The target is 1,4-dihydroxy-6-naphthoate synthase from Paenibacillus, possibly a single domain of it: MPHHNLNLFCKIYLDTDLDRAIVLSDISRAIGGQPGPYSSLVHGICDLDVIRNDDFNEQKRKVLPDGFLFSKYLIEIEPSKGIRTETYITTISRLLERLWERGYKAVASCDFEELLLNKGGYNQLQE

The starting binder is a nanobody of 123 residues: EVQLVESGGGLVQPGGSLRLSCAASGFSFSASTDIGWVRRAPGKGEELVAYLYIRSGYTWYADSVKGRFTISADISKNTAYLQMNSLRVEDTAVYYCARGAGFDPSGSGRFYWGQGTLVTVSS

Predicted structure:
């Protein structure tokens, strides 16, 4: 039952005013892993980078429902080689849950959103 | 107004090629942009056939088109492309350009969806 040819790239829009180093630390606390170069996280299940969103816009990030597209950061995630799809997806759901618990505005954009907690969206599913 | 406009469809024989274009207006492509090509064949739902994330160059293709279709983008022209080679009758569909990897059943939010361009593969 594995999903052998599923598009497993995941982009999480992450809107916060916190410094990127704090964001990376919170991600590491949420799912484990060790910081690597260029705001990366070396993790046995997934490879993850926290970058500044080129589309960041101070005013537009506050406008619903599409404001998340203009978030300050992106988290770019790919599965590590040889990792089971289910384990990878579960790890992303756990990351999202932890980020939401800490008050982050996080929205996942990926082909497997239906398999994620709240379909990858924080408060947007309740509106 | 944010728009994606698809073009380049038409009638082509099996084994032929077409190049689809997706021009964006109302927003600019950036390295942070990801683009998907989605098709809707008669009697079927939407199928994501190709995906590109510009920053990393990551691409993904559905098994049904892998090896035959190639997605690309040109930020300077604010345009994405789908090169379709070795076309088959089962590739007949309306092709849509979408921003983002997945589908949102609500039809808004993370995705900008064009009007589509018809590709008909018939002998």

The site spans several target strands and neighbouring loops. The binder's CDR2 lays aromatic side chains over target Asn5 to Lys11 and reaches Glu76, CDR1 meets target Lys11, Asp54 and Asp55, and CDR3 extends to target Phe68 and Glu113. Numbering is sequential along each chain and follows no antibody scheme. All structures and binding outcomes here come from computation, and none has been measured. Each round mutates the reference, the best binder so far.

Round 1 tests Tyr53Lys/Tyr58Asp in CDR2. Both tyrosines lie against target Phe9. Tyr53 also touches target Lys11 and hydrogen-bonds to Glu76, while Tyr58 touches target Glu78 and hydrogen-bonds to Asn7. Predicted affinity falls steeply, and the binder cannot be placed reliably. Charged side chains probably make poor cover for the target's phenyl ring, though neither mutation is tested alone.

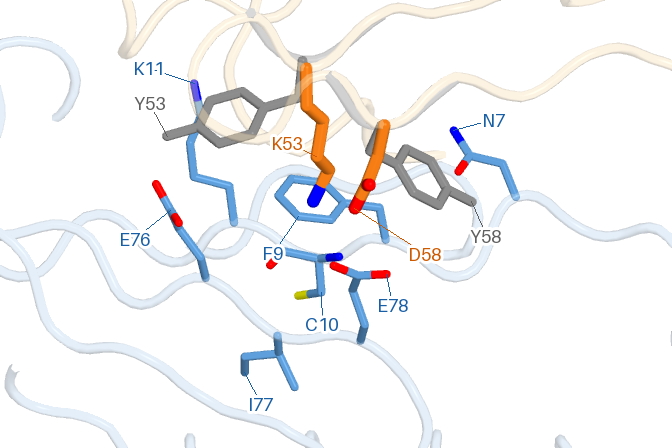
Tyr53Lys/Tyr58Asp is laid onto the earlier pose, with old side chains gray, new ones orange and target residues, including Phe9, Glu76 and Glu78, blue. Dashes in these pictures mark polar contacts in a single prediction; the text counts only contacts that most of the models share.

Round 2 makes Asp104Ser/Phe111Val in CDR3, where neither original residue has a lasting contact with the target. The pair is predicted to improve binding and becomes the reference. Ser104 grazes target Glu114 and Val111 remains unengaged, but binder Ser108 gains hydrogen bonds to the target backbone at Lys119, Gly120 and Gly121. The loop may settle differently, or benefit from losing a negative charge near a glutamate; the two mutations cannot be separated.

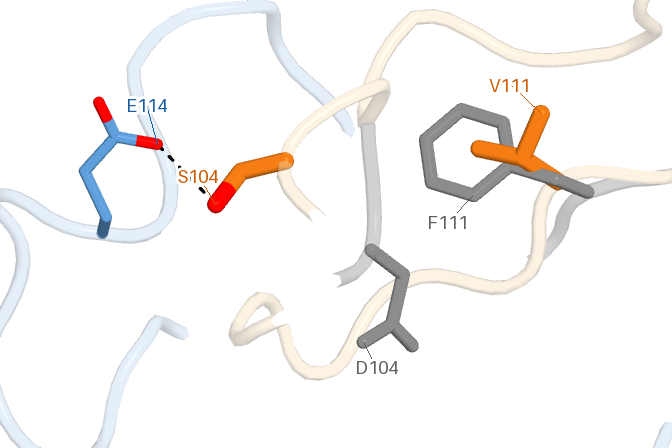
Asp104Ser/Phe111Val is shown with target Glu114, the old binder laid onto the new pose.

Round 3 introduces Ser56Thr at a CDR2 serine with no regular partner on the target. Predicted affinity rises, and the threonine is carried forward. It only brushes target Glu76, while binder Ser108 loses its bond to target Gly120 and binder Arg110 leaves target Pro65. These contacts do not explain the gain.

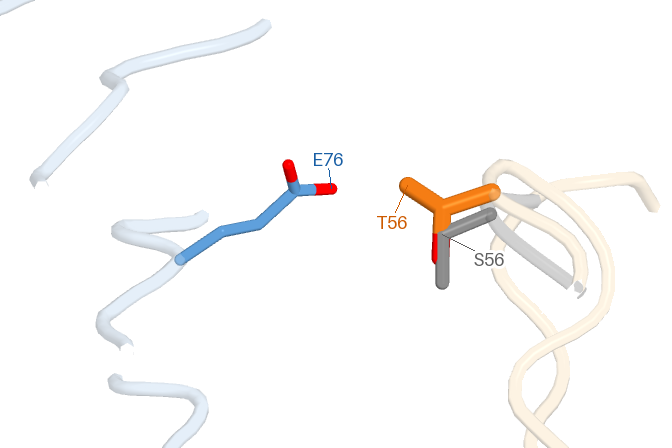
Ser56Thr appears beside target Glu76.

In round 4, Thr56Val replaces the hydroxyl of that threonine, lightly touching target Glu76, with a methyl group. The change is predicted to impair binding severely. Valine makes the same faint contact, but binder Ser32 loses its hydrogen bond to target Asn53, and CDR3 contacts rearrange around target Ser109 and Phe68. Since valine and threonine are nearly alike in shape, a polar group may matter beside the carboxylate.

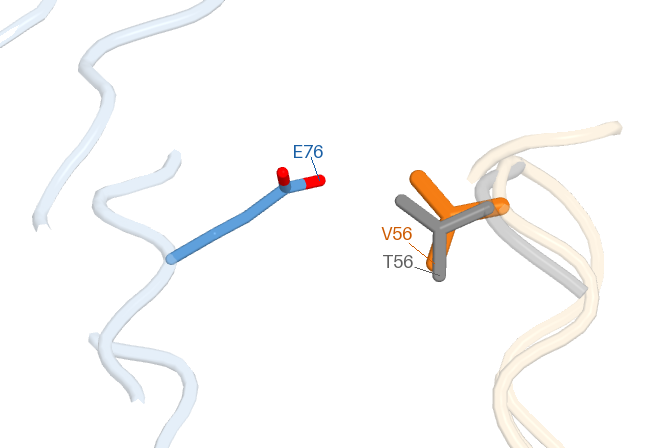
Thr56Val is drawn with target Glu76.

Round 5 combines Tyr51Leu/Thr56Gln. In the reference, Tyr51 rests on target Phe9 and Thr56 skims target Glu76. Predicted affinity falls. Leu51 keeps no consistent contact, whereas Gln56 reaches target Phe9 and hydrogen-bonds to Glu76. Binder Tyr53 meanwhile loses its hold on target Glu76 and Lys11. The glutamine may compete with Tyr53, and new bonds elsewhere, including binder Tyr58 to target Glu78, apparently fail to offset the lost aromatic contacts.

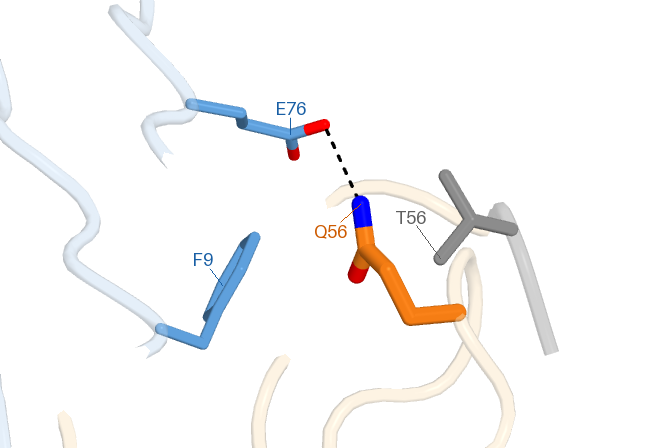
Thr56Gln is shown with target Phe9 and Glu76.

Round 6 tests Ser104Thr. In the present reference, this serine sits against target Glu114 and hydrogen-bonds to it. A large drop in affinity is predicted. Thr104 has no persistent contact despite retaining a hydroxyl, which suggests that its branched side chain disfavors the loop geometry needed to reach the glutamate.

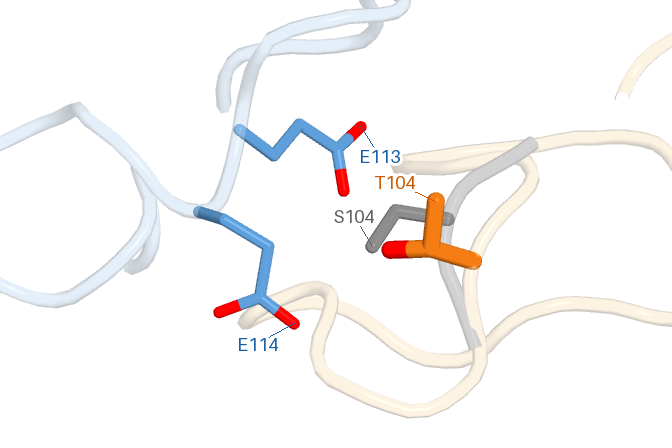
Ser104Thr appears with target Glu113 and Glu114.

Round 7 makes Gly102Arg/Ser106Asn in CDR3. The Gly102 backbone hydrogen-bonds to target Ser109, and Ser106 bonds to target Glu114. Together the mutations are predicted to impair binding. Arg102 lies along target Glu113 and redirects its backbone bond there, binder Gly100 takes over the bond to target Ser109, and Asn106 scarcely reaches target Glu114. Loss of either the glycine's flexibility or the serine's hydrogen bond could be responsible.

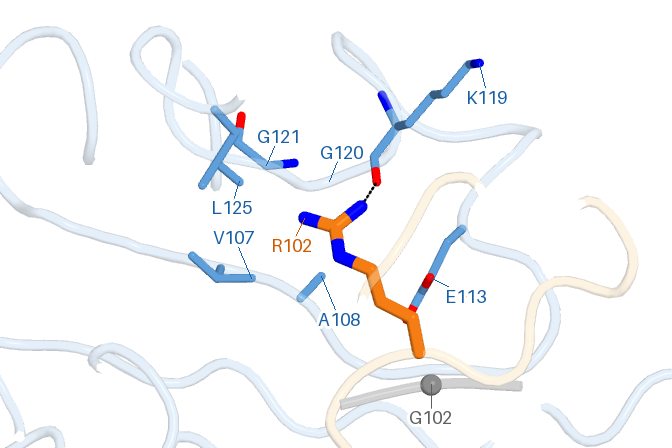
Gly102Arg is drawn among target residues including Glu113, Lys119 and Leu125.

In round 8, Tyr51Gln alone replaces a ring that leans on target Phe9. Predicted affinity falls sharply, and no dependable binding arrangement emerges. Taken with the leucine variant, this suggests that position 51 needs a broad aromatic face, which neither an amide nor an aliphatic chain supplies.

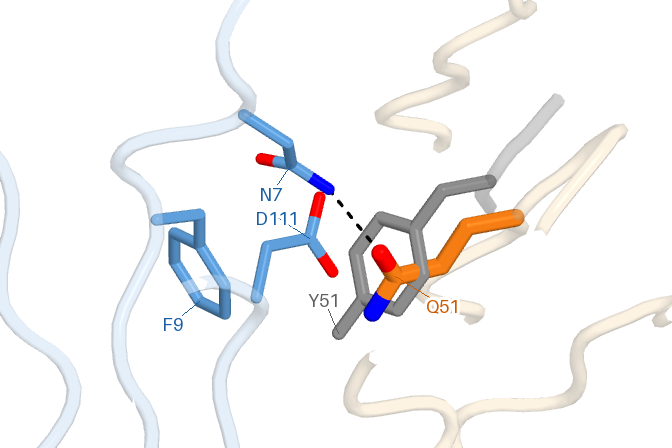
Tyr51Gln is shown with target Asn7, Phe9 and Asp111.

Round 9 introduces Ala31Lys/Arg55Tyr. Ala31 in CDR1 just reaches target Asp54, while Arg55 in CDR2 lies over target Ile51 and forms a salt bridge with Glu76. The pair is predicted to impair binding greatly, leaving the binder's placement uncertain. Removing a positive charge from this acidic patch is a plausible cause, although the lysine may contribute.

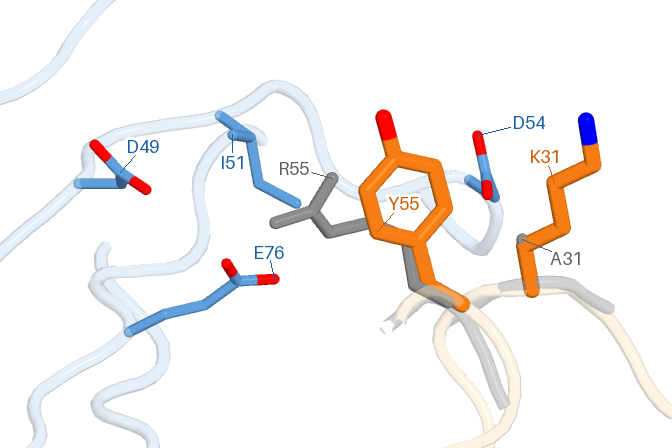
Ala31Lys/Arg55Tyr is laid onto the earlier pose beside target Asp49, Ile51, Asp54 and Glu76.

Round 10 tests Ser32Arg in CDR1. The serine nestles against target Asp54, with hydrogen bonds linking its side chain or backbone to target Lys11, Asn53 and Asp54. Predicted affinity falls far below that of the reference. The binder shifts, and Arg32 settles on target Ile51, which binder Arg55 leaves while pairing with target Asp49. Binder Ser30 also loses its bond to target Asp55. Arginine seems too bulky to use the serine's polar partners, despite its complementary charge.

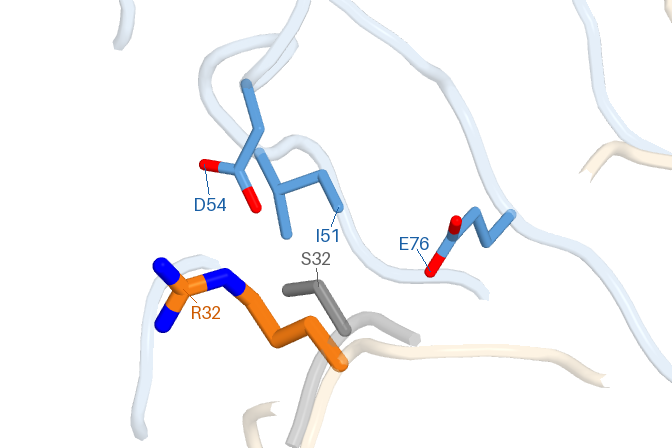
Ser32Arg appears with target Ile51, Asp54 and Glu76, the old binder laid onto the new pose.

Round 11 makes Ser106Tyr/Ser108Tyr. Ser106 hydrogen-bonds to target Glu114, and the Ser108 backbone to target Glu113. The predicted loss of affinity is large, and the complex has no trustworthy geometry. The rings may crowd a stretch of CDR3 that approaches the target closely, but there are no new contacts to confirm this.

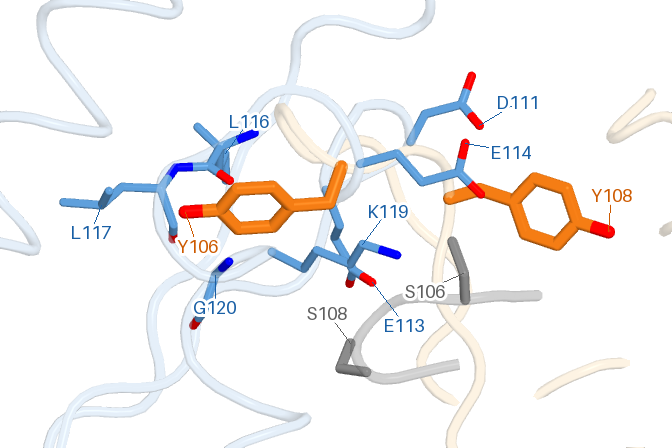
Ser106Tyr/Ser108Tyr is laid onto the earlier pose near target Glu113, Glu114 and Lys119.

Round 12 combines Tyr51Arg/Tyr53Val. Both tyrosines cover target Phe9, and Tyr53 also engages target Lys11 and Glu76. This variant is predicted to impair binding heavily and yields no convincing docked structure. As with the other replacements at these positions, the likely cost is a loss of aromatic packing around target Phe9.

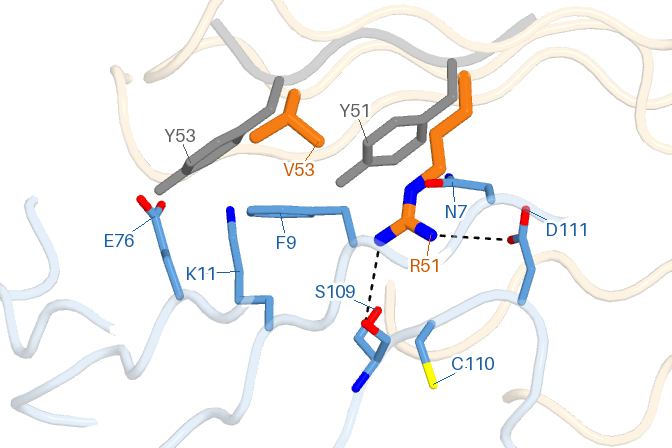
Tyr51Arg/Tyr53Val is drawn with target residues including Asn7, Phe9, Lys11 and Glu76.

Round 13 introduces Ala31Gly/Ser32Gln. Ala31 has only a glancing contact with target Asp54, whereas Ser32 bonds to target Lys11, Asn53 and Asp54. Predicted affinity rises, and this variant becomes the reference. Gly31 makes no sustained contact. Gln32 fits against target Ile51, Asn53, Asp54 and Leu74 and hydrogen-bonds to the target backbone at Arg52 and Asp54, while binder Arg55 adds a salt bridge to target Asp49. In exchange, binder Ser30 and Arg99 lose their links to target Asp55, and binder Ser104 its bond to target Glu114. Glutamine plausibly offers more reach than serine without arginine's bulk, though the neighbouring glycine may share the credit.

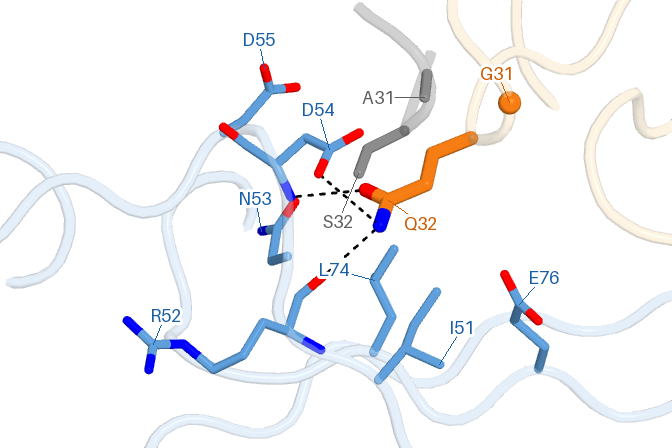
Ala31Gly/Ser32Gln is shown with target Ile51 to Asp55, Leu74 and Glu76.

In round 14, Ser108Ile changes a serine that now only brushes target Ser109 and Glu113. Affinity is predicted to fall markedly, and the binder's position becomes unclear. Such faint contacts do not account for the result; perhaps the loop cannot accommodate a larger, nonpolar residue here.

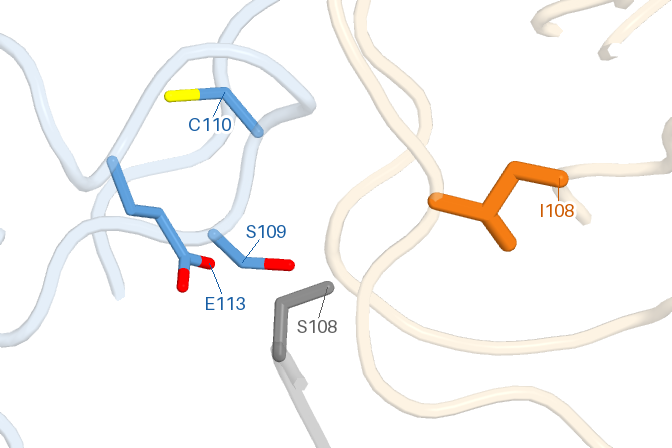
Ser108Ile is laid onto the earlier pose beside target Ser109, Cys110 and Glu113.

Round 15 tests Gln32Gly/Ala101Phe. Gln32 engages target Ile51 to Asp54 and Leu74, while Ala101 in CDR3 lightly touches target Ser109 and Cys110. The pair is predicted to impair binding severely. In a shifted pose, Gly32 grazes target Cys110 and Glu113 and Phe101 finds no stable partner. Binder Tyr58 and Tyr61 lose their hydrogen bonds to target Leu8 and Asn5, respectively. Removing the glutamine anchor, adding a bulky ring, or both could displace the binder.

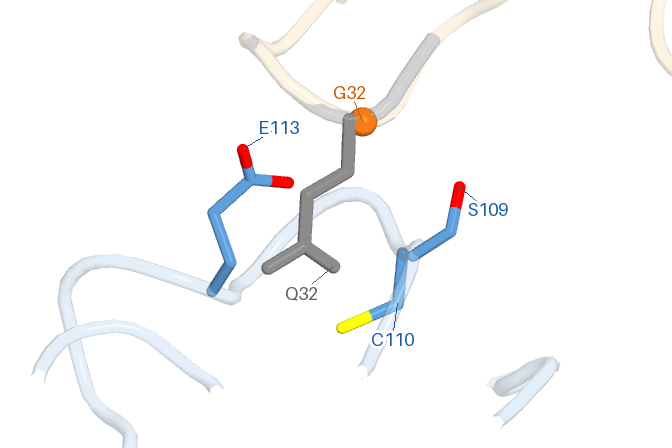
Gln32Gly appears with target Ser109, Cys110 and Glu113, the old binder laid onto the new pose.

The best design overall is the reference from round 13, carrying Ala31Gly/Ser32Gln/Ser56Thr/Asp104Ser/Phe111Val. Its interface is modelled with confidence, and its predicted affinity is far above that of the starting binder. Its sequence is: EVQLVESGGGLVQPGGSLRLSCAASGFSFSGQTDIGWVRRAPGKGEELVAYLYIRTGYTWYADSVKGRFTISADISKNTAYLQMNSLRVEDTAVYYCARGAGFSPSGSGRVYWGQGTLVTVSS

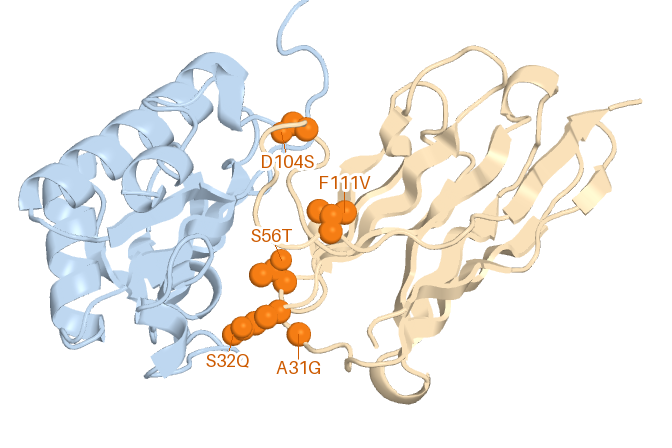
The whole final complex shows the target in pale blue and the binder in pale orange, with side chains that differ from the start as orange spheres.

Against this target, the predictions favor an aromatic centre with polar surroundings. Binder Tyr51, Tyr53 and Tyr58 gather around target Phe9, and binder Arg55 supplies a positive charge between target Asp49 and Glu76. Binder position 32 does best with glutamine, a neutral side chain long enough to pack and bond to backbone, accompanied by glycine at 31. Threonine is the preferred residue among those tried at 56. Other contacts appear in the model but are untested by mutation: binder Trp60, Tyr61 and Asp63 hold target Asn5, while binder Asp34, Arg110 and the Phe103 backbone pair with target Lys11, Asp66 and Asp111, respectively.

In CDR3, the predictions favor small residues at 101 and 102 and serines at 104, 106 and 108, with the clearest evidence at 104 and 108. Valine at 111 is supported only together with Ser104. The changes they disfavor are replacing the central tyrosines, removing the charge at 55 or the hydroxyl at 56, putting arginine or glycine at 32, and enlarging the small CDR3 residues, even those that hardly meet the target.